# Mutations in a minibinder against ferredoxin:thioredoxin reductase

The target is ferredoxin:thioredoxin reductase.

Target sequence: MKKKTPADARRFVEMVASHQGWELNPDKAFLTDIVDGLAANFNRYGYFLCPCRDGSGTREHDKDIICPCDYNVRDQEEYGHCFCGLFLDARFKASGKPVRQIPERRPEELDTPPHE

Starting binder sequence: SPADRLSNDELIDLYGLMRRIARRNPRADYLTVHNLQMPAFKGMVDVLDAEPGSPDAARARRQFIAALVDFAAEVERIAGISLEELVARVKRAR

This is the structural model for those sequences.
Amino acid sequence: MKKKTPADARRFVEMVASHQGWELNPDKAFLTDIVDGLAANFNRYGYFLCPCRDGSGTREHDKDIICPCDYNVRDQEEYGHCFCGLFLDARFKASGKPVRQIPERRPEELDTPPHE
Amino acid sequence: SPADRLSNDELIDLYGLMRRIARRNPRADYLTVHNLQMPAFKGMVDVLDAEPGSPDAARARRQFIAALVDFAAEVERIAGISLEELVARVKRAR
Repeated sequence: MKKKTPADARRFVEMVASHQGWELNPDKAFLTDIVDGLAANFNRYGYFLCPCRDGSGTREHDKDIICPCDYNVRDQEEYGHCFCGLFLDARFKASGKPVRQIPERRPEELDTPPHE
Repeated sequence: SPADRLSNDELIDLYGLMRRIARRNPRADYLTVHNLQMPAFKGMVDVLDAEPGSPDAARARRQFIAALVDFAAEVERIAGISLEELVARVKRAR
């Protein structure tokens, strides 16, 4: 598995935001923290696991929280930004409102993957 | 601190537990939690990357515990769960 740098992770999130028409969090220090966390998770797990959530360590069980997570669109629609605060709806960013804690949309049972 | 009794794997479990509690609490302040969680996350990465038995591993463990204790104080403030109780939950789950 080839390691990824923070620069690689930044390029990835910028590409996602551009493709989806989303904005990135304007807080530079916050963005740096998340980007660093994504790189560290990639180097540990082999995929860009969300640094704000718990992963099981397998791609199969973590697929819904690989960046961009499955909950991103609905959280942006309802609250203006995703759970981790990385991606913002464009209107929300233009509003100048601060990113806030929002409810976890991920079903609680997925935080502890079921055993067969 | 009660965290000193935990193995590195148990410290990682403690981090995950505190993250879930803090991030699911609607009254938590976003940046306050972020600024406590991310140093603990960095501490976890440093512990995982350090050579077992080395001076760097011992230092990484101490730094991880310190960050976890700081984060635990905020978890106690927002959720009413003490570090002793968090440690007990980690031990019971094993």

All structures and effects on binding described here come from computation, not from experiment.

## The two contact helices

The first mutant has aspartate in place of binder Arg24, a helix 1 residue that lies against target Glu104 and forms a salt bridge with Asp111. Versus the starting design, it is predicted to be the weaker binder. Its placement is uncertain, plausibly because the new carboxylate is repelled by this acidic patch.

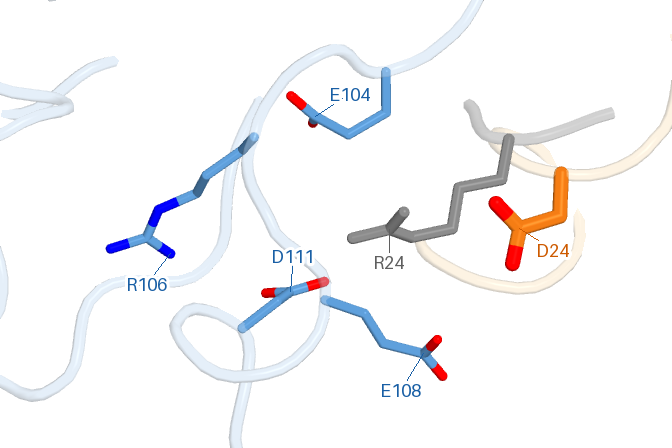
Aspartate in place of Arg24 near target Glu104 and Asp111, with the old side chain gray, the new one orange and target residues blue. Dashes in these pictures mark polar contacts in a single prediction; a bond that most other predictions lack is treated as absent in the text.

Serine in place of binder Tyr30, on helix 2, alters a residue that touches target Phe30, Val99, Arg100 and Gln101 and hydrogen-bonds to the Cys84 backbone. The mutant is predicted to bind worse and is dropped. No reliable complex emerges; serine is probably too small to cover this surface.

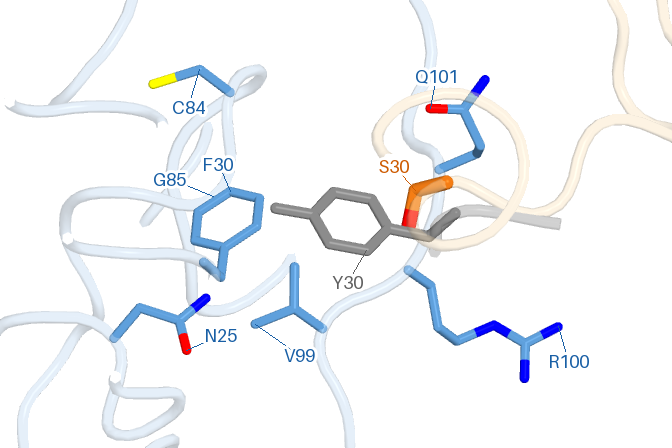
Serine in place of Tyr30, overlaid on the earlier pose, with target Phe30, Cys84 and Val99.

Phenylalanine in place of binder His34 changes a side chain that contacts target Phe30 and hydrogen-bonds to Asp33. Predicted engagement of the target wanes. The new contacts are unresolved, but phenylalanine cannot supply that hydrogen bond, which may explain the loss.

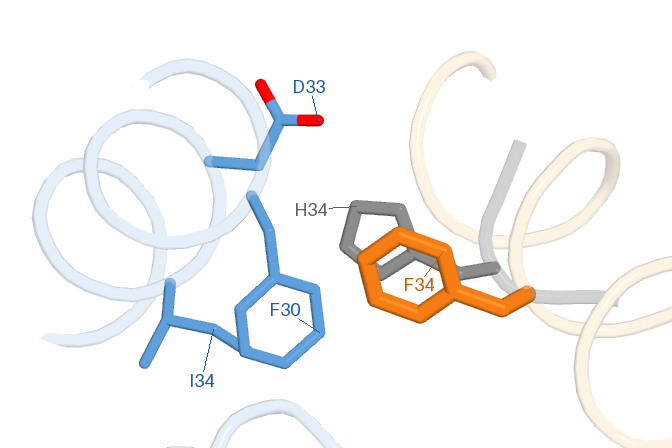
Phenylalanine in place of His34, with target Phe30, Asp33 and Ile34.

Asparagine in place of binder Asp49 neutralizes a residue with no stable target contact. Versus the starting design, this mutant is predicted to be the weaker binder. It cannot be placed reliably, and direct contacts offer no explanation.

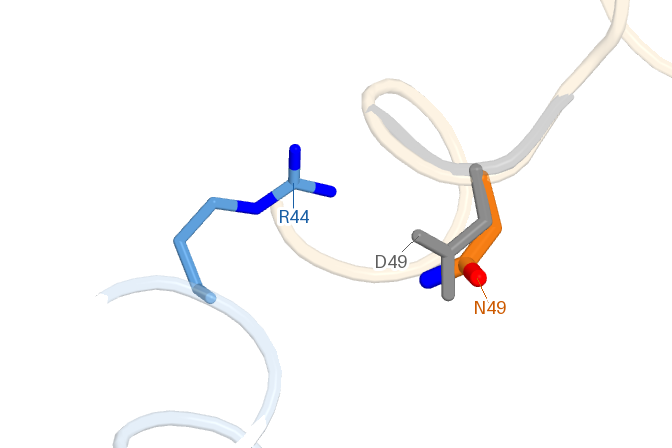
Asparagine in place of Asp49, overlaid on the earlier pose, with target Arg44.

The next mutant has isoleucine in place of both Ala22 and Asn25, and histidine in place of Leu31. The binder's Ala22 backbone hydrogen-bonds to target Gln101, which Asn25 grazes, while Leu31 has no lasting contact. Modelled binding is worse, so the mutant is discarded. Its geometry is uncertain, and no single mutation can be blamed.

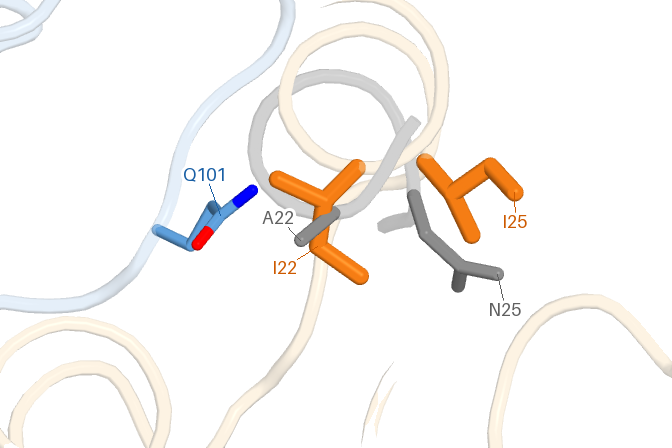
Isoleucine in place of Ala22 and Asn25, with target Gln101.

Valine in place of binder Asp49 makes that non-contacting position hydrophobic. Computed engagement declines, with no dependable structure. Since both replacements remove a negative charge, longer-range attraction to target Arg44 may matter.

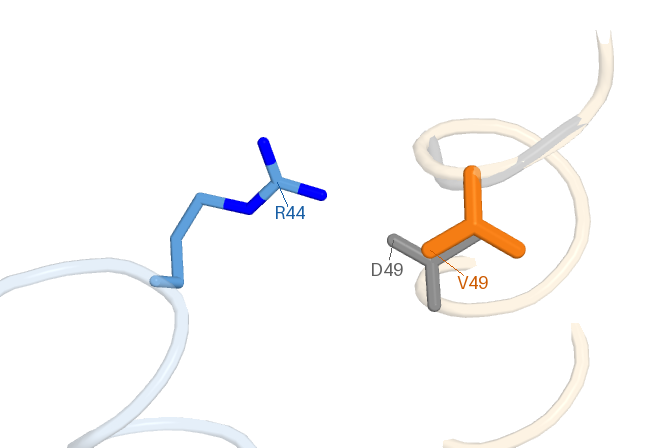
Valine in place of Asp49, overlaid on the earlier pose, with target Arg44.

Lysine in place of Arg24, threonine in place of Tyr30 and glutamate in place of Leu48 alter binder residues that meet target Asp111, Val99 and Arg44, respectively. Versus the starting design, still the best so far, this is expected to be the weaker binder. The complex is poorly defined; losing the aromatic ring is one possible cause among several.

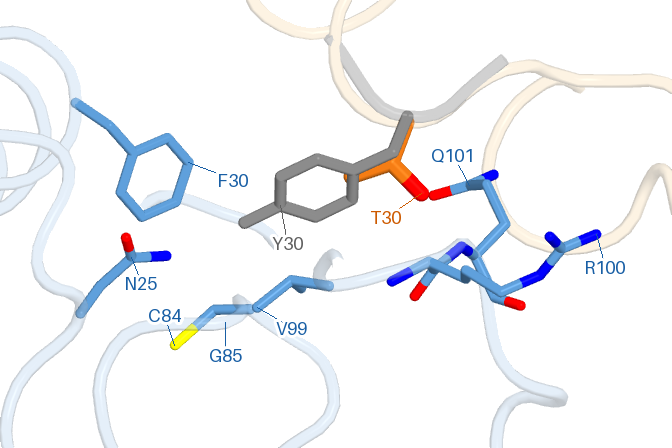
Threonine in place of Tyr30, overlaid on the earlier pose, with target Phe30, Cys84 and Val99.

Tryptophan in place of binder Leu48 enlarges the side chain resting on target Arg44. The mutant is predicted to bind far better and is kept. Tryptophan also meets Arg44, where its broad ring may allow a cation–π interaction. Elsewhere, binder Arg23 gains contact with target Cys52 and a hydrogen bond to the Phe83 backbone.

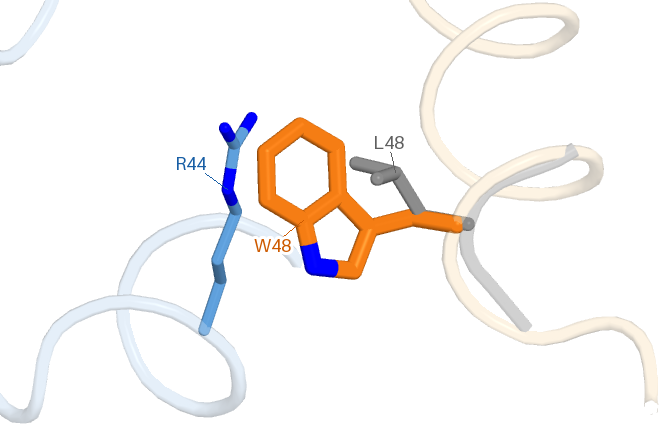
Tryptophan in place of Leu48, with target Arg44.

## The acidic patch and the surface around target Phe30

On this Trp48 design, lysine in place of binder Arg24 changes the group salt-bridged to target Asp111. Predicted engagement falls sharply. The salt bridge survives, although binder Tyr30 loses its packing against target Cys84. Positive charge alone seems insufficient, and arginine's reach and broad guanidinium group may be needed.

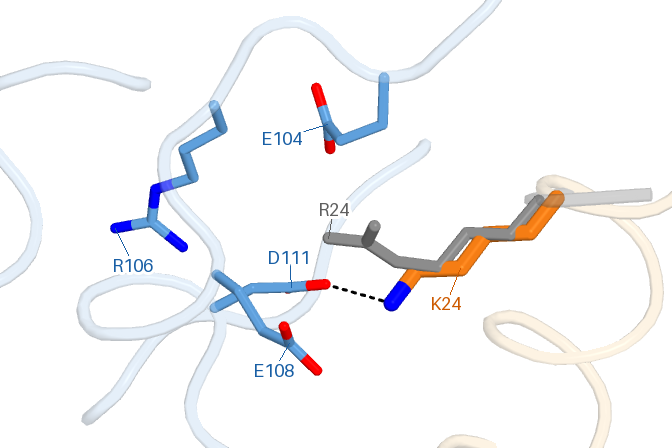
Lysine in place of Arg24, with target Glu104, Glu108 and Asp111.

Phenylalanine in place of binder Tyr30 removes the hydroxyl from a residue hydrogen-bonded to the target's Cys84 backbone. Versus the best design so far, this is predicted to be a much stronger binder, and it is carried forward. The hydrogen bond disappears, but the ring still meets target Phe30, Cys84, Val99, Arg100 and Gln101. Burying the hydroxyl may have cost more than its bond repaid.

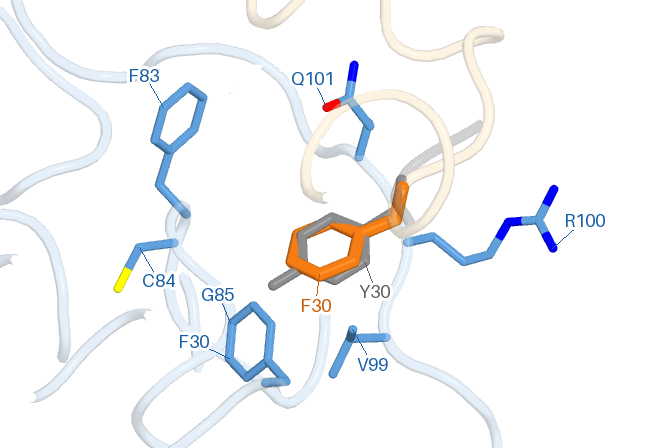
Phenylalanine in place of Tyr30, with target Phe30, Cys84 and Val99.

Valine in place of binder Arg19 shortens a residue that lies along target Cys52, Arg53 and Asp54 and forms salt bridges with Asp54 and Asp111. Computed binding is far worse, and the mutant is dropped. Valine makes no persistent contact, the binder shifts, and its Arg20 loses a salt bridge to target Asp54, which probably compounds the loss.

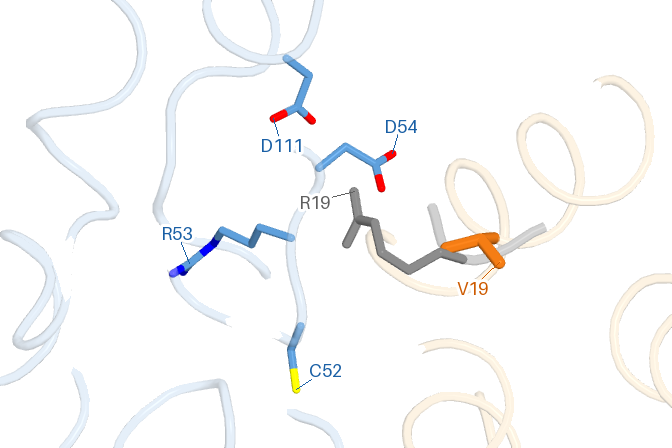
Valine in place of Arg19, with target Cys52, Arg53, Asp54 and Asp111.

Methionine in place of binder Arg19 offers the same target residues a long, uncharged side chain. Modelled engagement weakens greatly. Methionine reaches target Cys52 and Arg53, but in this background that packing apparently cannot replace the salt bridges.

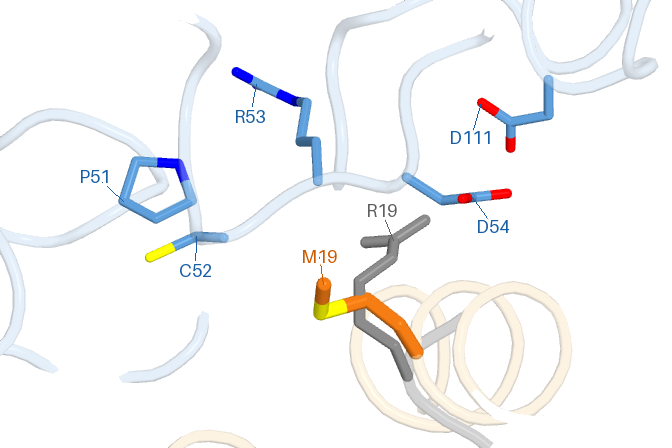
Methionine in place of Arg19, with target Cys52, Arg53 and Asp54.

Glutamine in place of binder Phe30 puts an amide where the ring meets target Phe30, Cys84 and Val99 through Gln101. Versus the best design so far, the mutant is expected to be a far weaker binder. No trustworthy arrangement is found, consistent with this surface preferring a large hydrophobic ring.

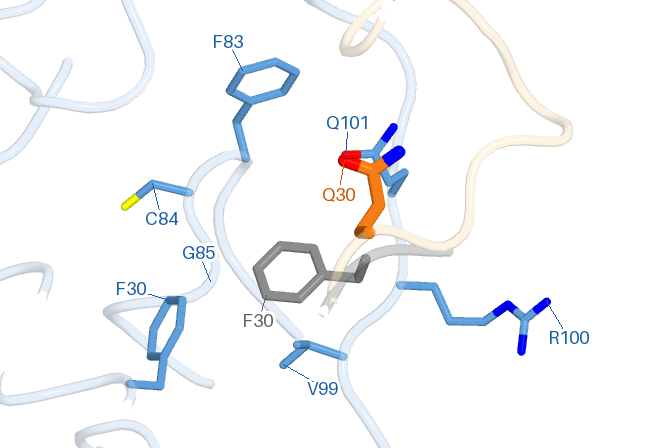
Glutamine in place of binder Phe30, overlaid on the earlier pose, with target Phe30, Cys84 and Val99.

## The Asp54 loop and the Arg44 helix of the target

Another mutant combines valine in place of Arg19, leucine in place of Trp48 and asparagine in place of Arg94. Beforehand, binder Arg19 pairs with target Asp54 and Asp111, binder Trp48 touches target Arg44 and Tyr45, and the terminal Arg94 has no regular contact. The mutant is predicted to bind better and becomes the best design so far.

Binder Val19 now touches target Arg53 and Asp54, Leu48 retains the Arg44 contact, and Asn94 stays unengaged. Binder Arg24 gains contact with target Glu104 and a hydrogen bond to the Arg106 backbone, but it also did so with valine alone. The contacts therefore do not explain the gain, and no single mutation can be credited.

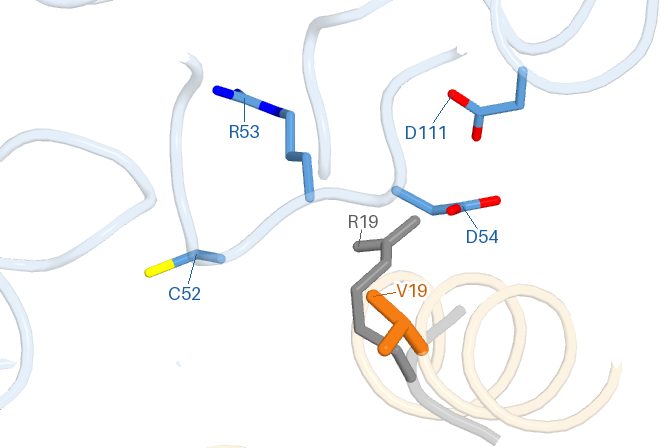
Valine in place of Arg19, with target Arg53, Asp54 and Asp111.

Tyrosine in place of both Val19 and Arg20 is next combined with asparagine in place of Arg24. Binder Val19 touches target Arg53 and Asp54, while the arginines form salt bridges with target Asp54 and Asp111, respectively. Expected engagement drops steeply. The binding mode is unresolved; losing positive charge beside an acidic surface is a plausible cause, though the mutations cannot be separated.

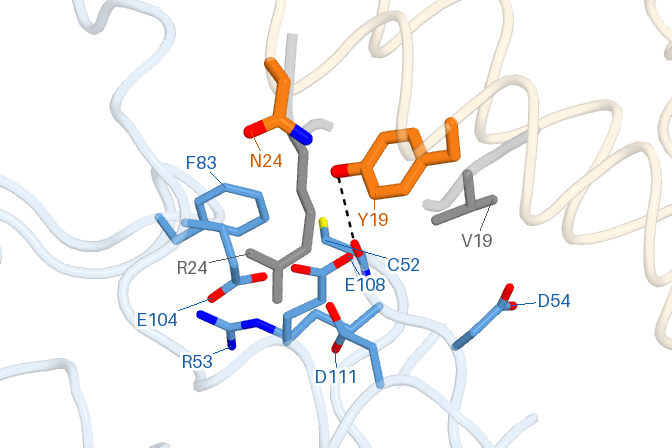
Tyrosine in place of Val19 and asparagine in place of Arg24, with target Asp54, Glu104 and Asp111.

Threonine in place of binder Val45 introduces a hydroxyl at a position that only brushes target Ala40. Versus the best design so far, it is predicted to be about as good a binder, and it is not retained. Threonine lightly touches target Ala40 and Arg44, suggesting that a similar shape is tolerated at this edge.

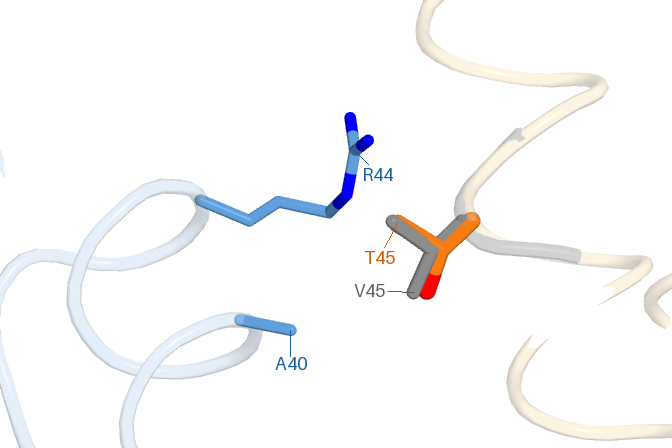
Threonine in place of Val45, with target Ala40 and Arg44.

## The whole interface

The best design overall differs from the start by valine in place of Arg19, phenylalanine in place of Tyr30 and asparagine in place of Arg94. It is predicted to bind far better than the start, with a confidently modelled interface.

Final binder sequence: SPADRLSNDELIDLYGLMVRIARRNPRADFLTVHNLQMPAFKGMVDVLDAEPGSPDAARARRQFIAALVDFAAEVERIAGISLEELVARVKRAN

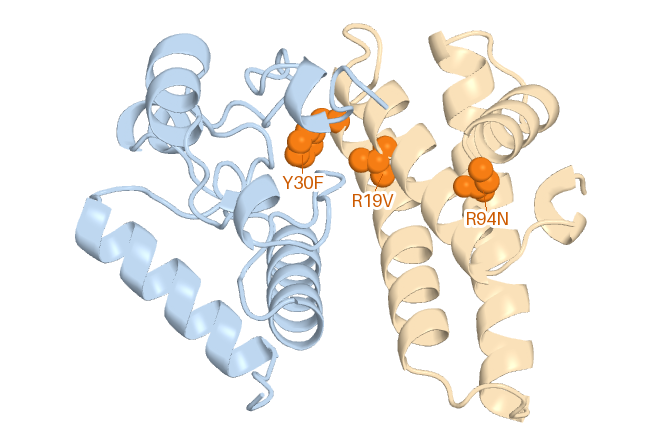
The final complex, with the target pale blue, the binder pale orange and side chains that differ from the start as orange spheres.

On binder helix 1, the predictions favor arginines facing the target's acidic residues: Arg20 at Asp54, and especially Arg24 at Glu104, Glu108 and Asp111. On helix 2, they favor phenylalanine at position 30, against target Phe30 and Val99, and a hydrogen-bonding histidine at 34, beside target Asp33. Binder Arg23, Gln37, Met38 and Phe41 also line the interface but are not varied.

Binder positions 19 and 48 depend on context. Single mutations favor arginine and tryptophan there, yet the best design carries valine and leucine alongside Asn94. The predictions argue against aspartate or even lysine at 24, polar side chains lacking a ring at 30, phenylalanine at 34, and removing the negative charge at 49.